Side-chain recognition between a minibinder and ribosomal RNA large subunit methyltransferase E

Target sequence: MKYSKVTKFFKPGMTIVDLGAAPGGWSQYAVTQIGNTGRIIACDLLPMDPIVGVDFLQGDFRDELVLKALLERVGDSKVQVVMSDMAPNMCGTPAVDIPRAMYLVELALGMARDVLAPGGSFVVKVFQGEGFDEYLREIRSLFTKVKVRKPDSSRAVRVKCIL

Starting binder sequence: PPRSHLRYVAALLPSPEDNLPAAPPEEDEDDNDEYDNDEDATASERQILREGADLMEELSERYR

Computed backbone of the complex, before any changes:
């Protein structure tokens, strides 16, 4: 698949933060691209099998102590990418699910503000709903370039056909 | 939550060394791009944003 090739988004030597990392797919791909001079600091409530080059902390990102431990692991490193696929356990009621999801992505943005170096990237999975426009407005106040993508179901079919 | 509510956001911090001229908009925009704030982006910045959004979508579908 074209998107599994080396790209300019992940470059050798990068330090990356992966929030909502379990079971490890994003970290597993990213570590192959950043090489042995790069590193990933990863966090999830759920467990993840060890991956060489990935410093995984199992913990609840909503817990201030977990955030503090992640910041200690980052240390003085220049972080080029913060990526988040965090989501709450969905109960199926949008009025409950959407605020829970928005809280997590606000925390992810807070991490990005704390650790990203100039020119760094923040990528985040977000559910549209109440709070999304305000969240996007906050991102635009901090970042100079922003792109919002709606998922394309036809891409999933294309990926299967290649294999 | 329904897939129609999912969005992938890619965002780029300012760089103190960014003095390259803006590139014209590219014809490689995806039909699913709903919102872009990148009119003055360099070619490299456009590529980073596009690849970030594409990777999130692909990796989310493939590995999660």
């Amino acid at each position: 698949m074209k998107y599994s090739k080396v790209t300019k988004f992940f470059k050798p030597g990068m330090t990356i933060v992966d929030l909502g990392a379990a079971p490890g797919g994003w970290s597993q791909y990213a570590v192959t691209q950043i090489g042995n001079t790069g590193r990933i600091i990863a966090c999830d409530l759920l467990p993840m099998d060890p991956i060489v080059g990935v410093d995984f902390l199992q913990g609840d990102f909503r817990d201030e102590l977990v955030l503090k431990a992640l910041l200690e692991r980052v240390g003085d490193s220049k972080v080029q990418v913060v990526m988040s696929d965090m989501a709450p356990n969905m109960c199926g009621t949008p009025a409950v699910d959407i605020p829970r999801a928005m809280y997590l992505v606000e925390l992810a943005l807070g991490m990005a503000r704390d650790v990203l170096a100039p020119g760094g990237s923040f990528v985040v999975k977000v559910f549209q709903g109440e709070g999304f426009d305000e969240y996007l407005r906050e991102i635009r106040s901090l970042f100079t370039k922003v792109k919002v993508r709606k998922p394309d179901s036809s891409r999933a079919v294309r990926v299967k056909c290649i294999l | 939550p329904p897939r129609s509510h999912l969005r992938y956001v890619a965002a780029l911090l300012p760089s103190p060394e960014d003095n390259l001229p803006a590139a014209p908009p590219e014809e490689d925009e995806d039909d699913n791009d709903e919102y872009d704030n990148d009119e003055d982006a360099t070619a490299s910045e456009r590529q980073i944003l596009r690849e970030g959004a594409d990777l999130m979508e692909e990796l989310s579908e493939r590995y999660r």

The target was bacterial ribosomal RNA large subunit methyltransferase E, possibly a single domain of it, and the binder had 64 residues. Binder residues 6–13 formed a strand that hydrogen-bonded through its backbone to the target strands around F122–V126 and T144–R149. An acidic binder loop ran past the target's basic K145, K147 and R149. The binder's C-terminal helix laid I48, L55, M56 and L59 against a largely aromatic surface that included target F9, F10, W26 and Y29.

All structures and outcomes described here were computed predictions, with no measured affinities behind them. Each swap was made in the binder, and each trial was built on and compared with the running best, initially the starting design.

Trial 1. H5→F replaced a loop histidine, just ahead of the strand, whose backbone hydrogen-bonded to that of target Q128. The swap appeared to impair predicted binding severely and was dropped. The variant could not be placed on the target with confidence. Phenylalanine could in principle make the same backbone bond, so the contacts did not explain the loss.

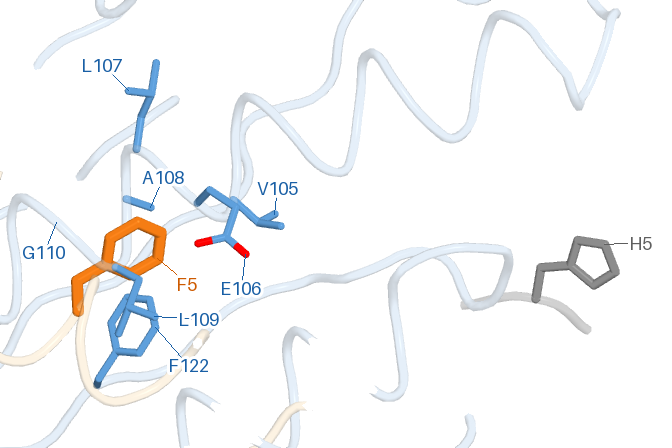
H5→F, with the variant laid onto the earlier design's pose, the old side chain in gray, the new one in orange, and target V105–G110 and F122 in blue. Each close-up shows one of several predicted models, with close polar atoms joined by dashes; some don't hold up in repeat predictions, and the text doesn't count them.

Trial 2. S15→A removed the hydroxyl from a loop serine that only grazed target G119. According to the structural model, the swap decreased binding, and the starting design remained the running best. No reliable binding geometry emerged. Serine may have helped shape the loop beyond the strand, but its faint contact with the target gave no clear cause.

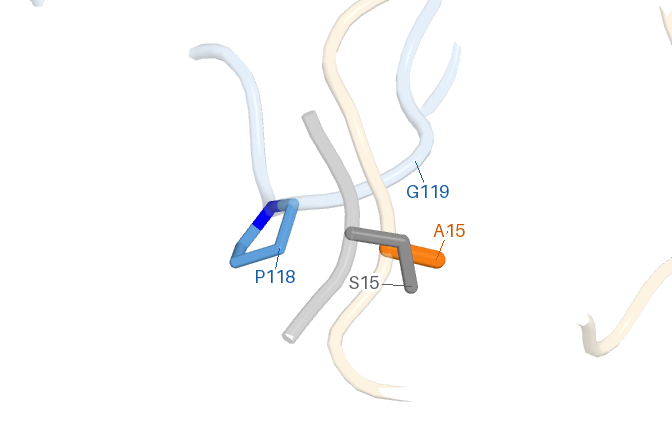
S15→A, shown with target P118 and G119.

Trial 3. A10→V enlarged a strand residue whose backbone paired with that of target K147. With this swap, the target was expected to be held more tightly, and the variant became the running best. V10 kept the pairing and added packing against target V123, while binder L12 gained a hydrogen bond from its backbone to target T144. Valine favors strand geometry, and its branched side chain probably filled nonpolar space that alanine could not reach.

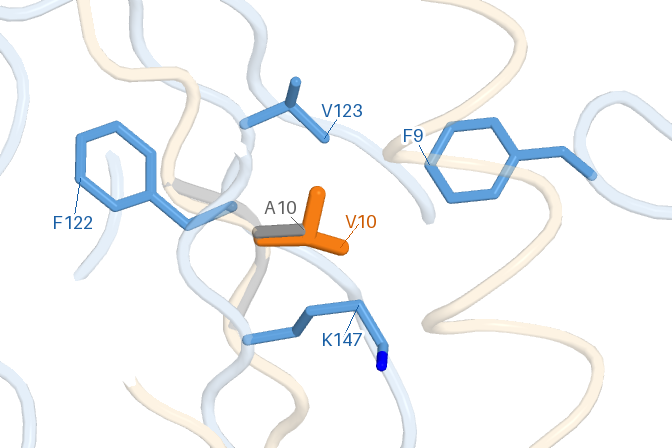
A10→V among target F9, F122, V123 and K147.

Trial 4. L12→Q put a polar amide at a strand position that shared backbone hydrogen bonds with target T144 and K145. The variant ranked below the running best in predicted binding, so leucine stayed. Q12 preserved the pairing, but the additional bond to target T144 disappeared, as did a salt bridge from binder D30 to target R155. Leucine may have seated this end of the strand better than the more water-loving glutamine.

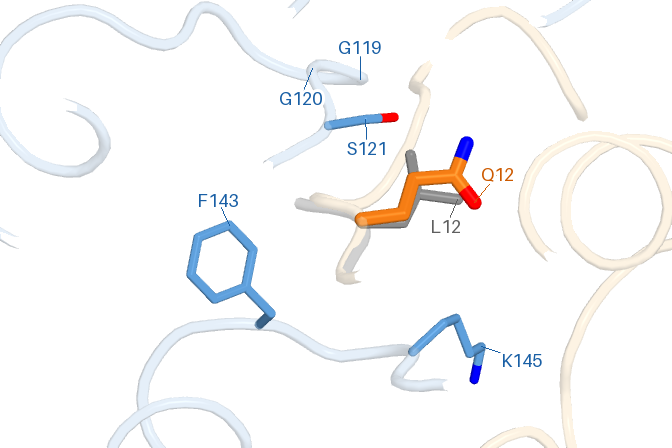
L12→Q with target G119, G120, S121, F143 and K145.

Trial 5. S60→D introduced an acid at a helix position with no persistent target contact. The computed outcome was binding on par with the running best, and the swap was not kept. D60 formed a salt bridge with target K125 but also lay close to target D85. Attraction to the lysine was plausibly offset by repulsion between the carboxylates.

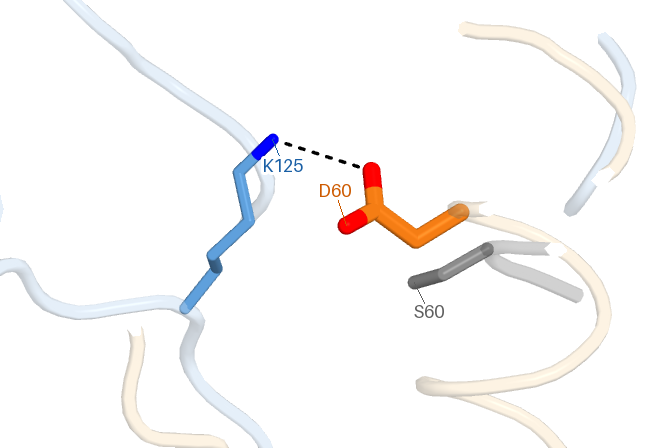
S60→D beside target K125.

Trial 6. D30→L replaced a loop aspartate that rested against target R149 and formed salt bridges with it and with target R155. With leucine in place, modelled binding was about the same, and the running best stood. L30 made no lasting contact with the target. The lost salt bridges apparently contributed little net benefit, as is common for ion pairs on flexible loops.

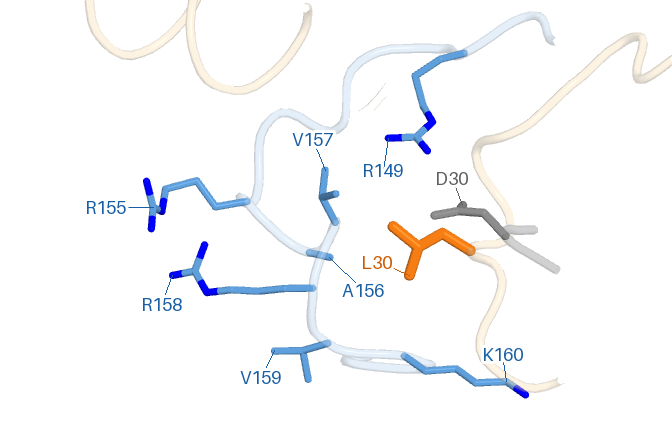
D30→L with target R149 and R155–K160.

Trial 7. E61→R reversed the charge of a helix residue in marginal contact with target D152. The swap appeared to have no effect on predicted binding and was set aside. R61 sat near the similarly charged target R155, while binder M56 gained packing against target K125. The position was probably peripheral enough to accept either charge.

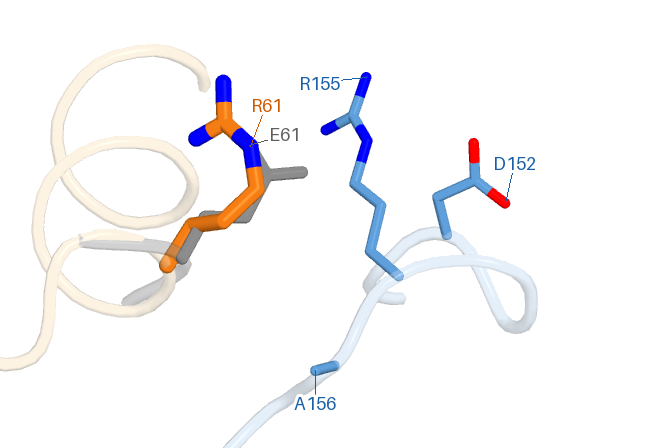
E61→R near target D152, R155 and A156.

Trial 8. A53→R placed a long, basic side chain where a helix alanine had packed against target R149. According to the structural model, binding decreased, and alanine was retained. R53 pressed against target K147 and R149, bringing positive charges together. Salt bridges from binder D54 to target R149 and from binder E57 to target R155 were lost. Repulsion, perhaps with crowding, was the likely cause.

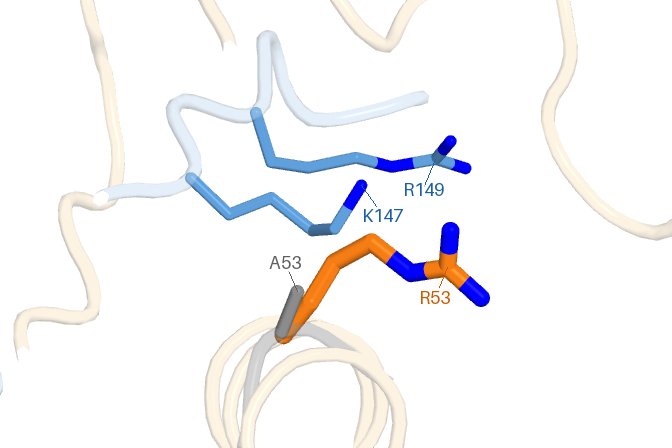
A53→R alongside target K147 and R149.

Trial 9. N32→W exchanged a loop asparagine that lay against target K150 and shared a backbone hydrogen bond with it. The target was predicted to be held about equally tightly, and the swap was not adopted. W32 found no stable partner, and binder D33 lost its salt bridge to target K147. New packing of binder P1 on target I98 and binder V9 on target L136 may have compensated.

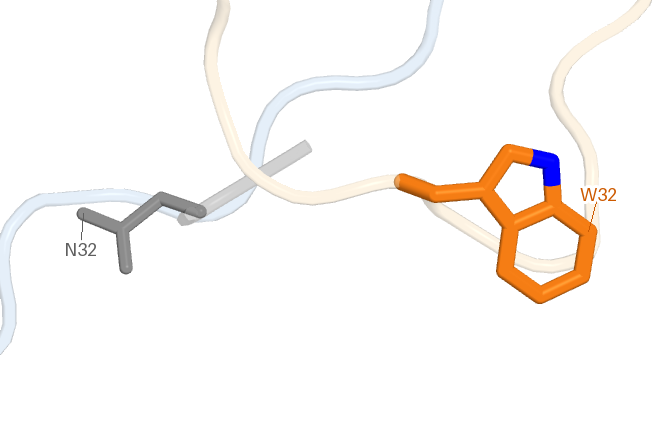
N32→W, with the old binder laid onto the new pose and no target residue near enough to be drawn.

Trial 10. D40→G and E45→Q together removed two acids beside target K145, which had formed a salt bridge with D40 in the loop and touched E45 in the helix. The variant ranked above the running best in predicted binding, and both swaps were carried forward. G40 scarcely reached the lysine, Q45 still packed against it, and binder D18 now supplied a salt bridge to it. Binder L13 also gained a backbone hydrogen bond with target G119. A more flexible, less charged segment may have allowed this rearrangement, although neither swap could be credited alone.

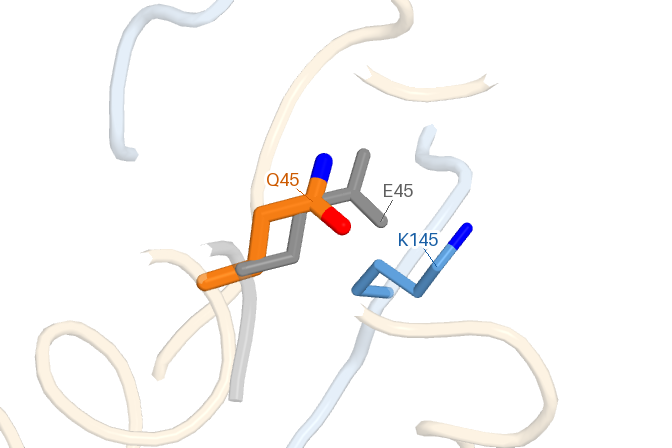
E45→Q next to target K145.

Trial 11. S60→D was applied to the new running best, in which the serine lightly brushed target W26 and D85. Predicted binding came out level, and serine stayed. The aspartate again bridged to target K125 while approaching target D85, and binder D18 lost its salt bridge to target K145. As in trial 5, the mixed charges of this site seemed to leave an acid no net advantage.

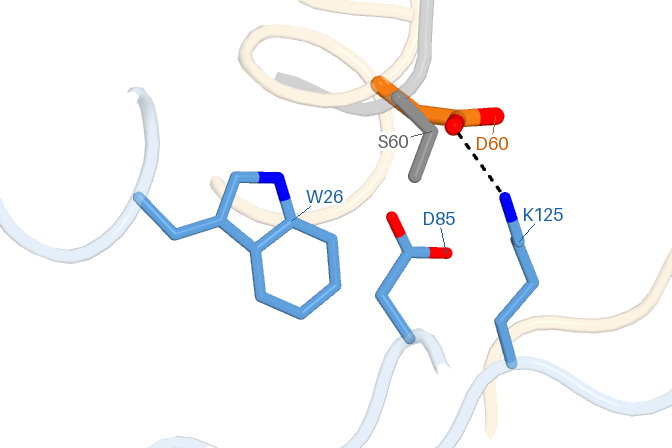
S60→D with target W26, D85 and K125.

Trial 12. A41→D altered a loop alanine that packed against target K145, and G52→F altered a helix glycine that just reached target F9. With both in place, computed binding was far weaker than for the running best, and the pair was rejected. The pose was too uncertain for new contacts to be assigned. A phenyl ring might not have fitted between helix and target, but the added acid could also have been responsible.

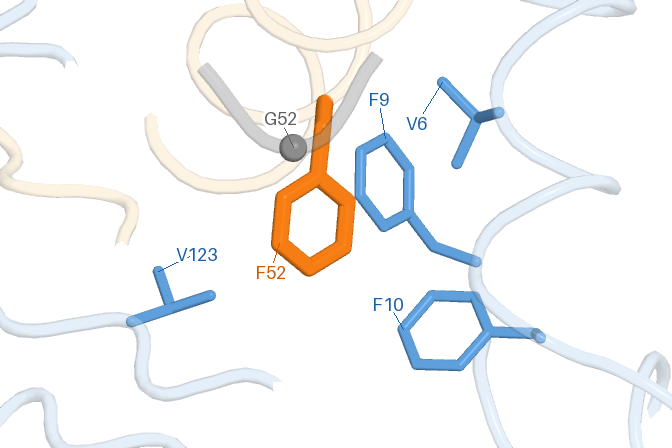
G52→F with target V6, F9, F10 and V123.

Trial 13. L6→Y put an aromatic ring at the start of the strand, where leucine had nestled against target K125, F127 and P151. The swap appeared to leave predicted binding unchanged and was not retained. Y6 touched the same residues, while binder P1 lost its packing on target M90 and F127. The site seemed to accept either an aliphatic or an aromatic surface.

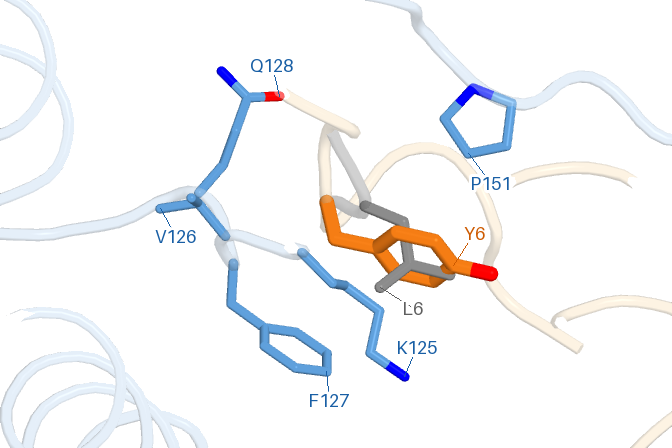
L6→Y among target K125–Q128 and P151.

Trial 14. R7→Y replaced a strand arginine that paired with the backbone of target V126, hydrogen-bonded to target Q128, and packed against target Q128, F132, V148 and K150. According to the structural model, binding was essentially unaffected, and arginine stayed. Y7 preserved the pairing and packing but not the hydrogen bond to Q128. Relief of repulsion from target K150 may have balanced that loss.

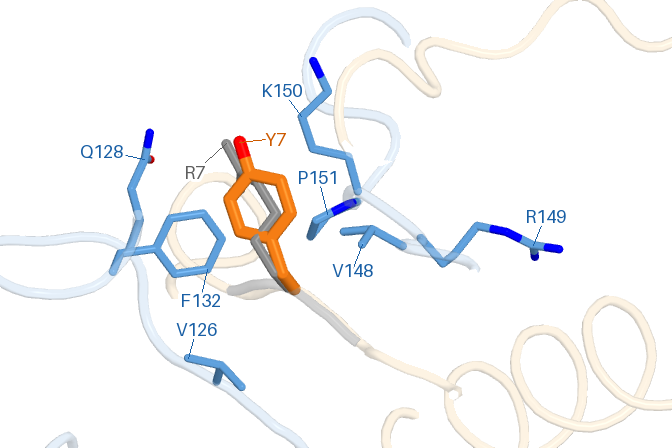
R7→Y with target V126, Q128, F132 and V148–P151.

Trial 15. P14→R and N32→D changed two loop residues. The proline had touched target T144 and bonded to the backbone of target G119, while the asparagine had made both kinds of contact with target K150. The target was expected to be held about as tightly as before, and neither swap was adopted. R14 kept the backbone bond without the packing, and D32 only skimmed target V148 and R149. Together with trial 9, this suggested that the contacts of position 32 were dispensable.

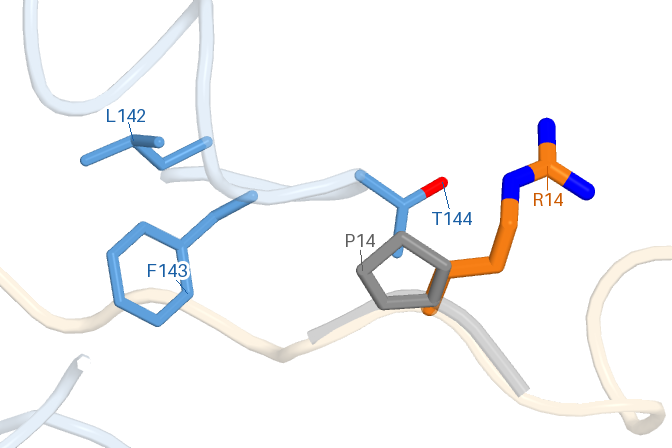
P14→R near target L142, F143 and T144.

Trial 16. D31→E lengthened a loop acid that had no regular target partner, and D38→Y replaced another at the fringe of target K145 and V146. In predicted binding the variant ranked above the running best, and it took over that role. E31 remained unengaged, whereas Y38 packed against target K147 and hydrogen-bonded to it. Binder D28 gained salt bridges with target K147 and R149, as binder D30 released R149. Tyrosine can lie along a lysine's hydrocarbon stem while offering a polar group, a plausible benefit here, though the swaps were not tested separately.

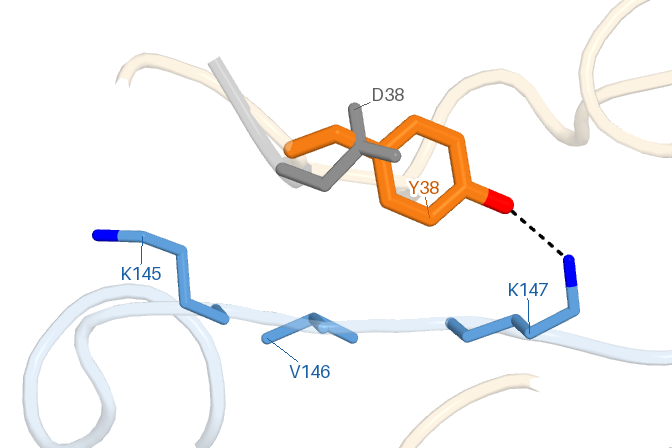
D38→Y beside target K145, V146 and K147.

Trial 17. Y63→N shortened a residue near the helix end that had rested on target G25. Modelled binding was comparable to that of the running best, which was kept. N63 made only glancing contact with target G25 and W26. Elsewhere, binder D36 gained a salt bridge to target K147 as binder D28 and Y38 lost their polar bonds to it. The ring at position 63 apparently mattered little, and the loop seemed able to trade partners.

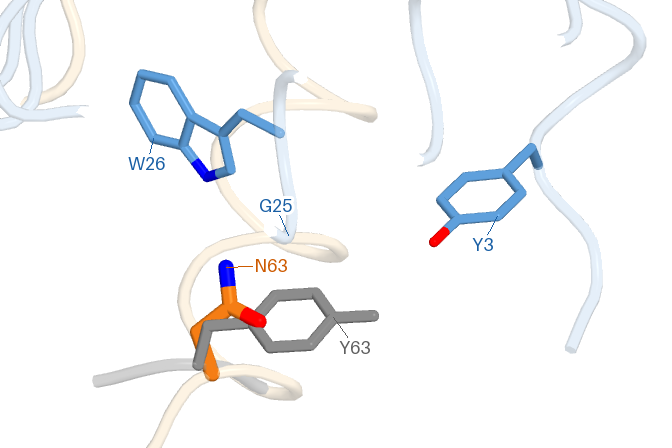
Y63→N with target Y3, G25 and W26.

Trial 18. V10→F enlarged the strand residue packed against target V123. E57→V, made with it, removed a helix glutamate that formed a salt bridge with target R149, touched target P151 and hydrogen-bonded to the backbone of target D152. With both in place, predicted binding was much weaker, and the pair was discarded. F10 kept its backbone pairing and contacted target F9, S121 and V123. V57 packed against target R149 and P151 without the polar bonds, and binder Q47 lost contact with target T7 and K8. The ring may have displaced the helix, the glutamate's bonds may have been needed, or both.

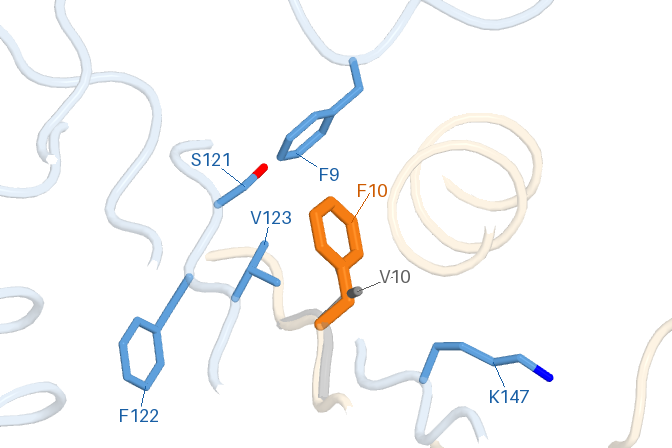
V10→F among target F9, S121, F122, V123 and K147.

The best design overall was that of trial 16, carrying A10→V, D31→E, D38→Y, D40→G and E45→Q. It ranked far above the start in predicted binding, and its interface was modelled with confidence.

Final binder sequence: PPRSHLRYVVALLPSPEDNLPAAPPEEDEDENDEYDNYEGATASQRQILREGADLMEELSERYR

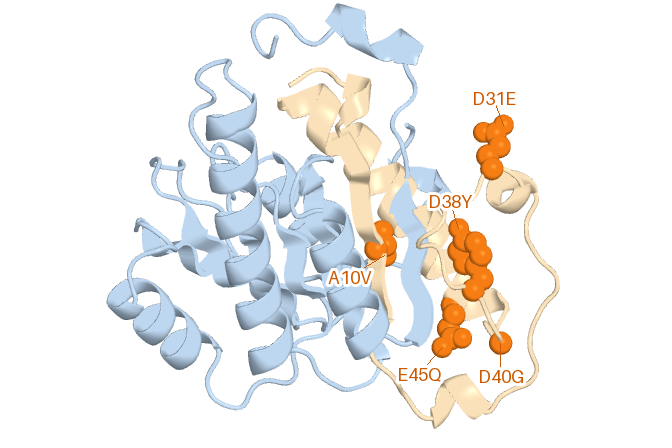
The whole final complex, with the target in pale blue, the binder in pale orange, and side chains that differ from the start as orange spheres.

The predictions favored a binder whose strand 6–13 paired with the target's backbone and presented mostly nonpolar side chains. Valine at position 10, against target V123, was the only gain isolated by a single swap. Leucine was preferred to glutamine at 12, while 6 and 7 each tolerated tyrosine. On the helix, the best design kept hydrophobic I48, L55, M56 and L59 against the target's aromatic surface, though these were never varied, and acidic D54 and E57 beside target R149.

Around target K145 and K147, the predictions favored fewer binder acids, with Y38 (introduced with E31) and the G40 and Q45 pair, while binder D18 and D28 supplied salt bridges. Adding a salt bridge at binder position 60 or removing those at 30 made little predicted difference. The changes to avoid were arginine at 53, facing the target's basic strand, phenylalanine at 5 and alanine at 15. Phenylalanine at 52 with aspartate at 41, and phenylalanine at 10 with valine at 57, were strongly disfavored as pairs, which tentatively pointed to compact side chains at 10 and 52.